# Side chains at the interface of a RiboL-PSP-HEPN minibinder

A phenylalanine lies on one helix of our target, a RiboL-PSP-HEPN domain-containing protein, with a tyrosine one turn away on either side. Around this aromatic stretch we follow a 65-residue minibinder through a series of mutants. All the structures and binding outcomes here come from computation, and none has been measured.

Target sequence: MKSIDSVQLFQKIDSVISDIKSFTLPQSATTYLAKFLVVYICGIYEEIIESTITEMVKNLNKNEVSNFVKKSLDKLFRNPNMDKIIELFSMFENQTWMAELKNLSQSSKTALNSIVENKNSLAHGQSLSMMTISDIENYYIQSKIVIEKIDDLLLQ

Starting binder: MNLRELYEKLMELYQEIKSSENNDEDEEEKIKEFLQFLIRFIPRELSRDYDDDDDDFEELFRRFQ

Folding the sequences together gives this model.
Amino acid sequence: MKSIDSVQLFQKIDSVISDIKSFTLPQSATTYLAKFLVVYICGIYEEIIESTITEMVKNLNKNEVSNFVKKSLDKLFRNPNMDKIIELFSMFENQTWMAELKNLSQSSKTALNSIVENKNSLAHGQSLSMMTISDIENYYIQSKIVIEKIDDLLLQ
Amino acid sequence: MNLRELYEKLMELYQEIKSSENNDEDEEEKIKEFLQFLIRFIPRELSRDYDDDDDDFEELFRRFQ
Repeated sequence: MKSIDSVQLFQKIDSVISDIKSFTLPQSATTYLAKFLVVYICGIYEEIIESTITEMVKNLNKNEVSNFVKKSLDKLFRNPNMDKIIELFSMFENQTWMAELKNLSQSSKTALNSIVENKNSLAHGQSLSMMTISDIENYYIQSKIVIEKIDDLLLQ
Repeated sequence: MNLRELYEKLMELYQEIKSSENNDEDEEEKIKEFLQFLIRFIPRELSRDYDDDDDDFEELFRRFQ
């Protein structure tokens, strides 16, 4: 079952995509909004993963540990491509979780990596490929499967 | 284009729409509100992201703080 926070955060992405698609704007503005959408989705994914881990830890009723975990993730966990997610989750030493993550469909993993790679290009001032709003929406639909799996595993 | 340049372009778009005084529709008001949201969001992302991406964003972050 997904956390309430994760549901609300996905709804924020859905709302932003819906708003952008409803606007009548020049092509140059649409290009900027596509770049923003990549940044926004990546940031929301970071927040979902962090919030879900923090929620799991809060269920142990140790606020000091929960606060420590949250601050550590805020500082250290960024740009959650599949490699970063696998690296983070290896620290839990749960072989079942690791197998579930590695067995996700290649399309969902590739979509996530594409979003994060495009966000990283903006961070480094590099230009990779231009993604349209439609391209990003398709990648979002596929990549959210990874994030939903994480929520399911952490909050069984 | 880097994230600082994206922020600047979104700010320019917002100012252009805000100052145009077109015979505006509900759509222009929605766009203005949406761009105000973007303008607040990007600096927050810059403050979270230091590890691999420091050079451009760290300087911008210091200037906003």

Every substitution is made in the binder. Each mutant is built from, and compared with, the best design so far, which we call the parent. The first parent is the starting binder, which cannot be placed on the target with confidence.

## 1. Position 37

Changing phenylalanine 37 to tyrosine is predicted to leave an equally good binder. The substitution adds a hydroxyl to a ring in the binder's second helix. Neither version has a reliable pose, so we have no contacts to interpret, and the parent stays.

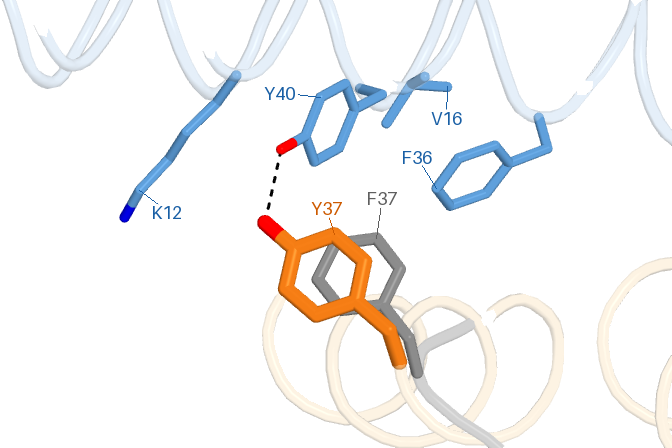
Phenylalanine 37 (gray) to tyrosine (orange), with target Lys12, Val16, Phe36 and Tyr40 in blue. Throughout, dashed lines are the polar contacts of just the one model drawn; the discussion ignores those that don't recur across predictions.

## 2. Positions 6 and 31

Here is the call for leucine 6 to tyrosine together with isoleucine 31 to serine: predicted binding is down. The binder's first helix gains a bulky ring, while its second trades a hydrophobic side chain for a small polar one. Neither design docks convincingly, and we cannot tell which substitution is responsible. Both are dropped.

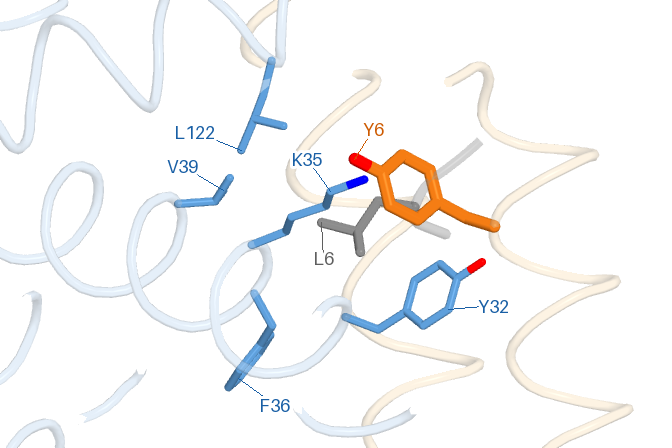
Leucine 6 to tyrosine, with target Tyr32, Lys35, Phe36, Val39 and Leu122.

## 3. Position 23

If asparagine 23 to tyrosine is tested, it should come out ahead of the parent. With Asn23 the binder has no dependable placement. Now Tyr23, in a binder loop, rests against target Thr24 and hydrogen bonds to its backbone. A long, rigid ring tipped with a hydroxyl plausibly helps tether one loop to the other. This mutant becomes the parent.

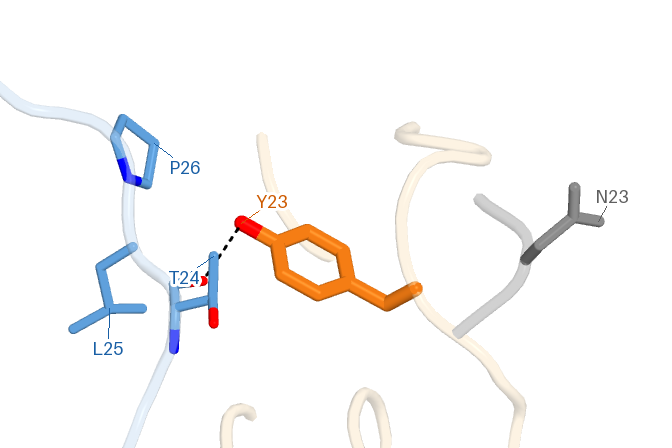
Asparagine 23 to tyrosine, with the old binder laid onto the new pose beside target Thr24, Leu25 and Pro26.

## 4. Position 42

On this prediction, isoleucine 42 to threonine would make binding weaker. Ile42, in the binder's second helix, lies against target Phe36, whereas with threonine the whole pose becomes uncertain. A smaller, more polar side chain is probably a poor partner for that ring, and Ile42 stays.

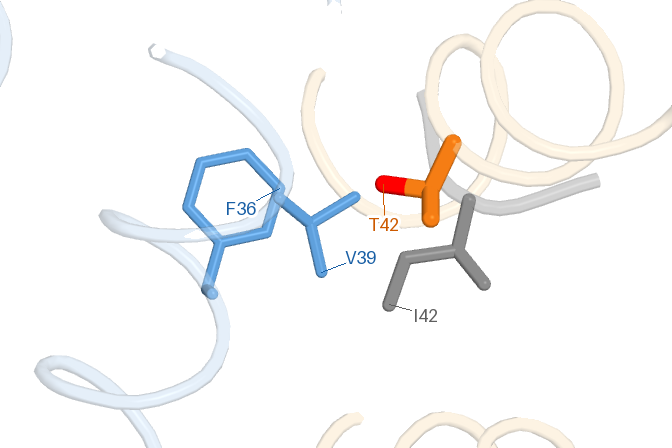
Isoleucine 42 to threonine, with the mutant laid onto the parent's pose beside target Phe36 and Val39.

## 5. Position 49

Upon changing aspartate 49 to glutamate, the complex is expected to form about as readily. Either acid reaches from the binder's second helix to make a salt bridge with target Lys119. The flexible lysine presumably accommodates the extra methylene. The parent keeps Asp49.

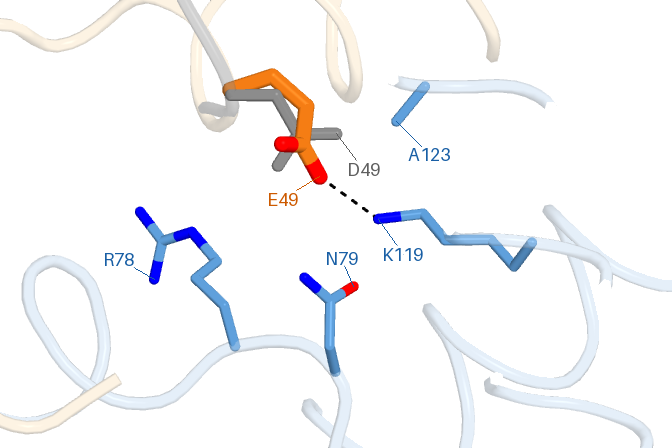
Aspartate 49 to glutamate, with target Arg78, Asn79, Lys119 and Ala123.

## 6. Position 2

Changing asparagine 2 to aspartate leaves a binder of much the same predicted strength. Both side chains, in the binder's N-terminal loop, only graze target Leu122 and Gly125. Neither of those offers a charged partner to the new carboxylate, and Asn2 is retained.

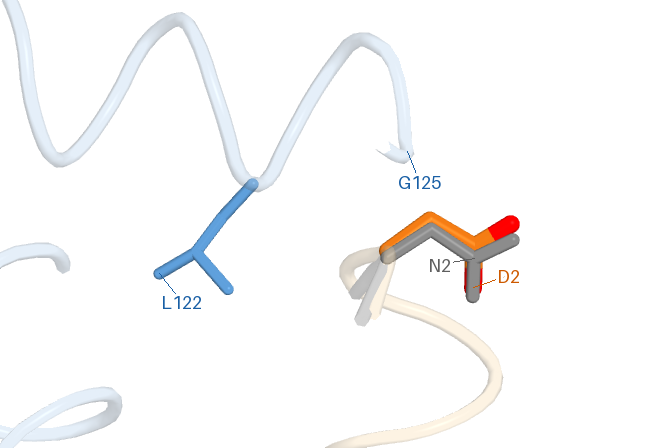
Asparagine 2 to aspartate, with target Leu122 and Gly125.

## 7. Position 2

The call for asparagine 2 to proline is that modelled binding goes down. Asn2 merely brushes target Leu122 and Gly125, yet with proline the binder can no longer be placed reliably. Since aspartate is tolerated, the likely cause is the backbone: proline restricts its angles and removes an amide hydrogen. The parent is unchanged.

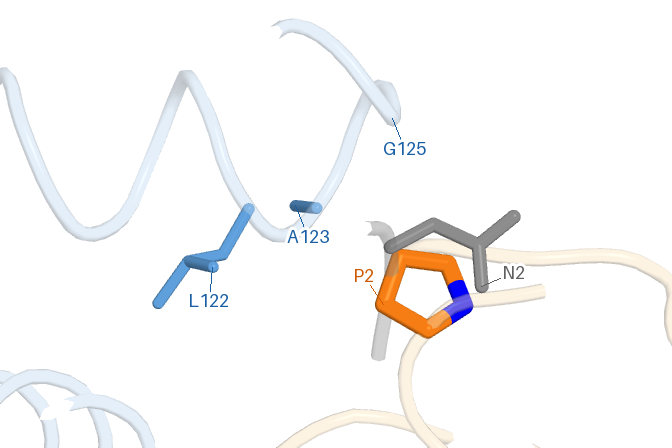
Asparagine 2 to proline, with target Leu122, Ala123 and Gly125.

## 8. Position 38

If leucine 38 to alanine is tested, it should come out far ahead of the parent. Both side chains meet target Phe36 from the binder's second helix, but the packing around them changes. Binder Phe34 now reaches target Phe36, and binder Phe37 reaches target Val16 and Phe36. Meanwhile binder Leu13 and Ile17 leave target Pro26, and binder Lys30 eases off target Phe23.

A reasonable inference is that leucine acts as a wedge, holding the neighbouring rings away from the target, and that alanine lets them settle. Removing atoms can therefore improve a fit. Ala38 is carried forward.

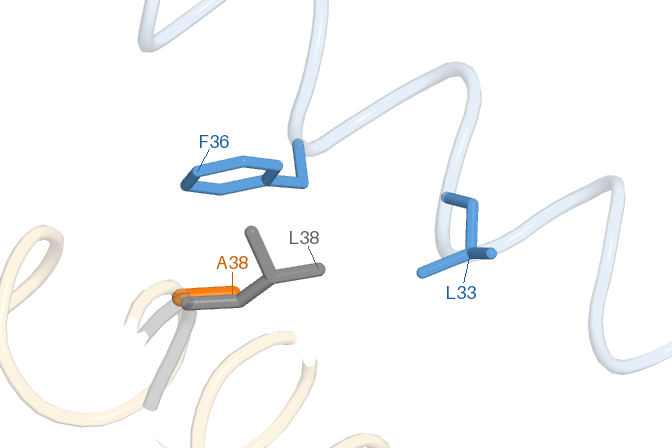
Leucine 38 to alanine, with target Leu33 and Phe36.

## 9. Position 31

On this prediction, isoleucine 31 to methionine would make binding no different. Either residue, in the binder's second helix, covers target Phe23 and Leu25, although in the mutant binder Phe34 loses touch with target Leu33. This hydrophobic patch seems to accept both a branched and an unbranched partner. Ile31 stays.

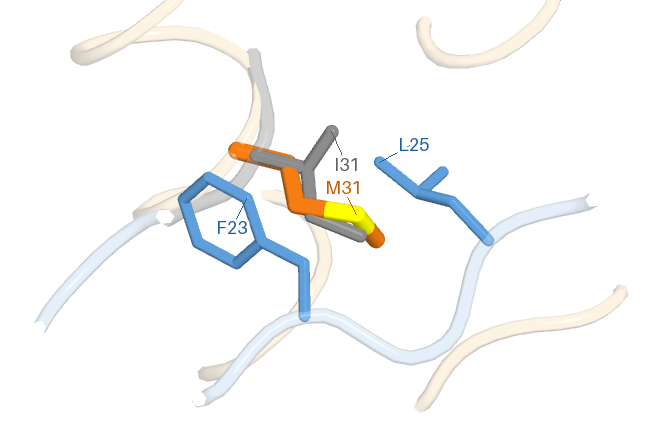
Isoleucine 31 to methionine, with target Phe23 and Leu25.

## 10. Position 38

Upon changing alanine 38 to isoleucine, the complex is predicted to form far less readily. Isoleucine still contacts target Phe36, and binder Leu10 picks up target Tyr32, but binder Phe34 loses target Leu33 and Phe36. Leucine and isoleucine thus point the same way: bulk here appears to keep a neighbouring ring from seating. We keep Ala38.

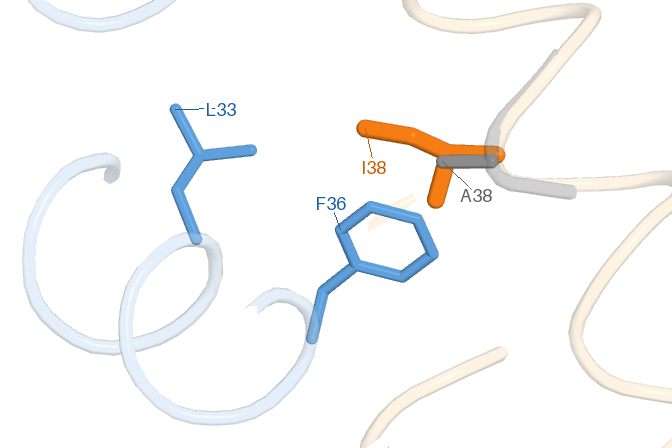
Alanine 38 to isoleucine, with target Leu33 and Phe36.

## 11. Position 30

Changing lysine 30 to valine is expected to leave an equally good binder. Lys30, in the binder's second helix, only skims target Phe23, whereas valine nestles against target Asp19, Ile20 and Phe23.

The pose also shifts. Binder Leu6 and Leu10 gain target Phe36, and binder Glu27 gains target Phe23. In exchange, binder Met1 leaves target Lys35, binder Ile31 leaves target Phe23, and binder Tyr23 loses its hydrogen bond to target Thr24. Gains and losses apparently cancel, and the parent stands.

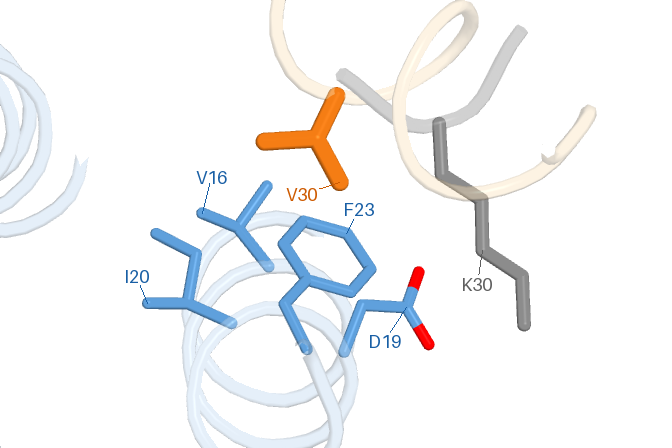
Lysine 30 to valine, with the old binder laid onto the new pose beside target Val16, Asp19, Ile20 and Phe23.

## 12. Position 30

Here is the call for lysine 30 to glycine: computed binding is flat. Glycine, like lysine, makes only glancing contact with target Phe23. Since the entire side chain can go without clear cost, it probably contributes little in this pose. Lys30 remains.

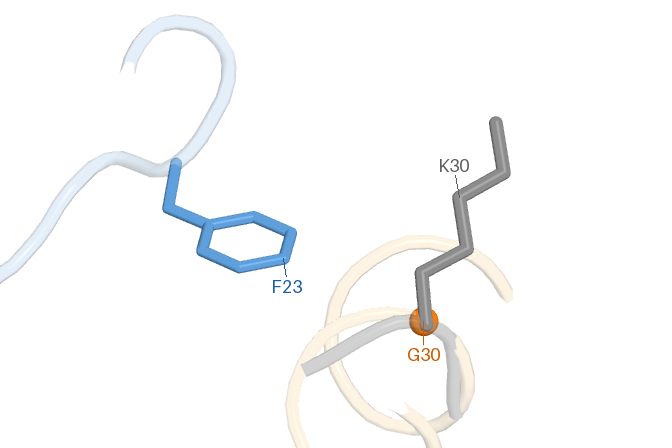
Lysine 30 to glycine, with target Phe23.

## 13. Positions 23 and 31

If tyrosine 23 to phenylalanine and isoleucine 31 to leucine are tested together, the mutant should fall behind the parent. Without its hydroxyl, binder residue 23 loses the hydrogen bond to target Thr24 and makes no lasting contact. Leucine preserves the packing against target Phe23 and Leu25, while binder Lys30 gains a salt bridge to target Asp19 and contact with target Phe23.

The missing hydroxyl is a natural suspect, but neither substitution is tried alone, and mutant 11 loses the same bond without a net penalty. Neither change is kept.

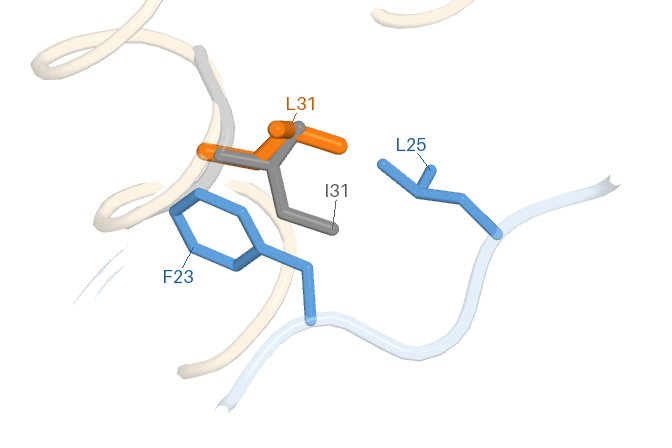
Isoleucine 31 to leucine, with target Phe23 and Leu25.

## 14. Position 13

On this prediction, leucine 13 to isoleucine would weaken binding. Leu13, in the binder's first helix, sits against target Ala29. Isoleucine keeps that contact and adds target Tyr32, so the contacts do not explain the loss. One possibility is that branching next to the backbone suits the helix less well. Leu13 is retained.

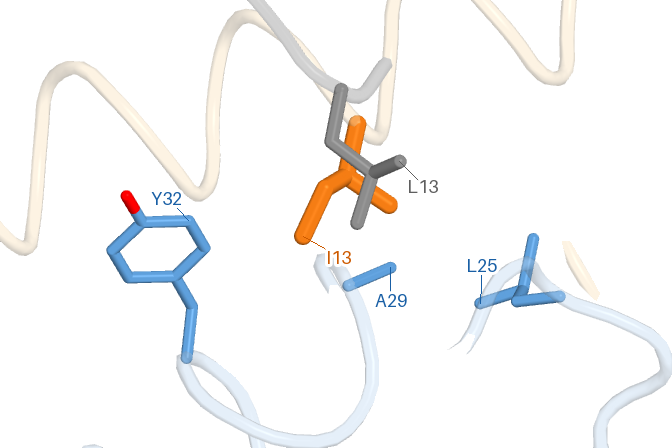
Leucine 13 to isoleucine, with target Leu25, Ala29 and Tyr32.

## 15. Position 50

Upon changing tyrosine 50 to phenylalanine, the modelled complex forms about as readily. Both rings, late in the binder's second helix, scarcely reach target Ala123. This hydroxyl seems to do little at the interface, and the parent keeps Tyr50.

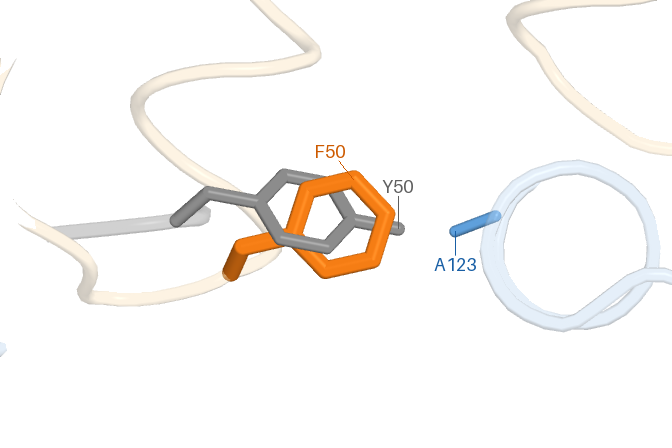
Tyrosine 50 to phenylalanine, with target Ala123.

## 16. Position 34

Changing phenylalanine 34 to arginine is predicted to leave a weaker binder. From the binder's second helix, Phe34 fills a largely hydrophobic pocket of target Val16, Asp19, Ile20, Phe23, Leu33 and Phe36. Arginine gains a hydrogen bond to target Ser15 and a salt bridge to Asp19, but gives up target Ile20, Leu33 and Phe36. Binder Phe37 also loses target Val16, though binder Leu10 and Lys30 gain target Tyr32 and Phe23, respectively.

The new polar bonds probably cannot repay the lost hydrophobic burial. Phe34 stays.

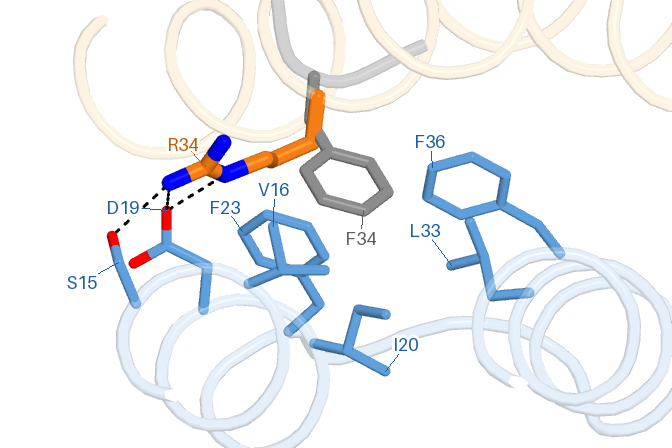
Phenylalanine 34 to arginine, with target Ser15, Val16, Asp19, Ile20, Phe23, Leu33 and Phe36.

## 17. Position 6

The call for leucine 6 to glycine is that predicted binding drops sharply. Leu6, in the binder's first helix, leans on target Tyr32 and Lys35, while glycine hardly meets target Tyr32 and Phe36. The pose shifts: binder Tyr23 loses its hydrogen bond, and binder Phe34 and Phe37 lose target Asp19 and Val16, respectively. Binder Lys30 gains target Phe23 and a salt bridge to Asp19.

Leucine likely braces the whole arrangement, and glycine may also loosen the helix. Leu6 remains.

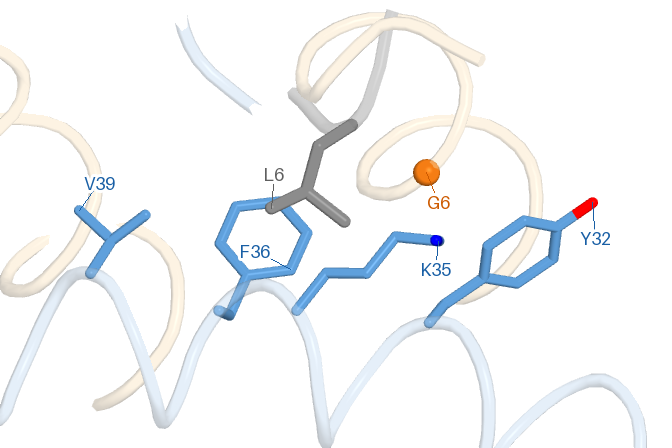
Leucine 6 to glycine, with target Tyr32, Lys35, Phe36 and Val39.

## 18. Position 34

If phenylalanine 34 to tryptophan is tested, it should come out behind the parent. Tryptophan touches the same target residues as phenylalanine, and binder Arg44 even gains a salt bridge with target Glu47. The contacts leave this result unexplained, although the larger ring may strain the fit. We keep Phe34.

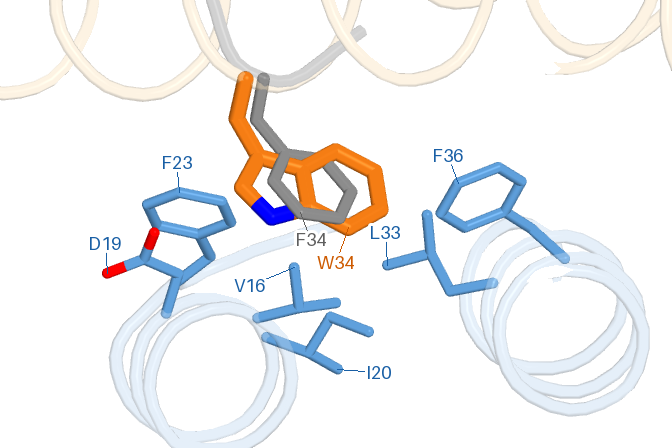
Phenylalanine 34 to tryptophan, with target Val16, Asp19, Ile20, Phe23, Leu33 and Phe36.

## 19. Positions 9 and 28

On this prediction, lysine 9 to alanine together with glutamate 28 to lysine would make binding stronger. In the binder's first helix, alanine lies against target Tyr32, as lysine does. Position 28, in the second helix, has no persistent target contact with either charge. Elsewhere, binder Arg44 gains a salt bridge to target Glu47.

Alanine may favor the helix, and the charge reversal may act at a distance, but we cannot credit either separately. The same salt bridge appears in mutant 18, so it does not guarantee a gain. Both substitutions are carried forward.

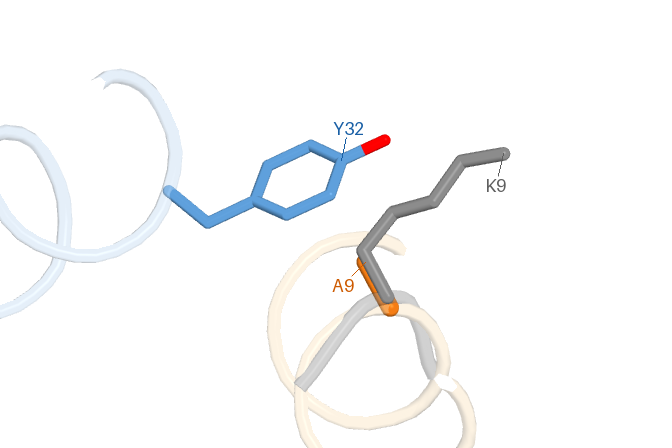
Lysine 9 to alanine, with target Tyr32.

## What the target wants from a binder

The best design overall is mutant 19, which has a confidently modelled interface and is predicted to bind far better than the start. It combines lysine 9 to alanine, asparagine 23 to tyrosine, glutamate 28 to lysine and leucine 38 to alanine.

Final binder: MNLRELYEALMELYQEIKSSENYDEDEKEKIKEFLQFAIRFIPRELSRDYDDDDDDFEELFRRFQ

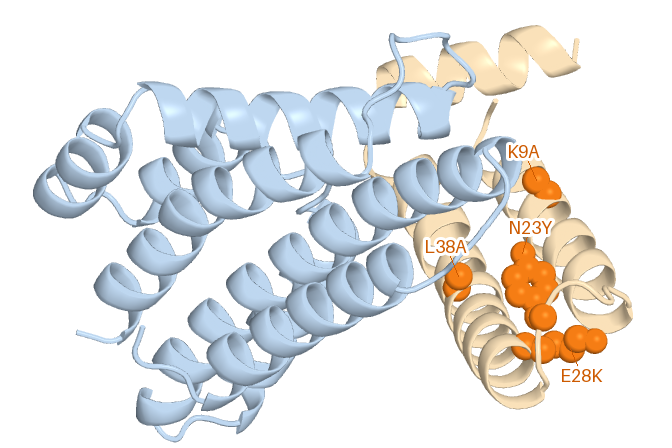
The final complex, with the target pale blue, the binder pale orange and side chains that differ from the start as orange spheres.

The predictions favor a hydrophobic helix face built around target Phe36, formed by binder Phe34, Phe37, Ala38, Phe41 and Ile42. Position 34 does best with phenylalanine, position 42 prefers isoleucine to threonine, and position 38 should be small, apparently so that the surrounding rings can reach the target.

Beside this core, the favored design sets binder Leu6 against target Tyr32 and Lys35, binder Leu13 against target Ala29, and a hydrophobic residue 31 against target Phe23 and Leu25. Binder Tyr23 holds the backbone of target Thr24, while binder Leu3 makes a backbone hydrogen bond with target Leu122. Charge pairing completes the interface: binder Glu45 and Asp49 meet target Lys119, binder Arg44 meets target Glu47, and binder Arg48 meets target Glu46 and Glu50. Of these charged positions, only 49 is varied, and either acid serves.

Binder positions 30 and 50 tolerate the substitutions tried. The predictions argue most strongly against bulk at 38 and glycine at 6, and also against arginine or tryptophan at 34, threonine at 42, isoleucine at 13 and proline at 2.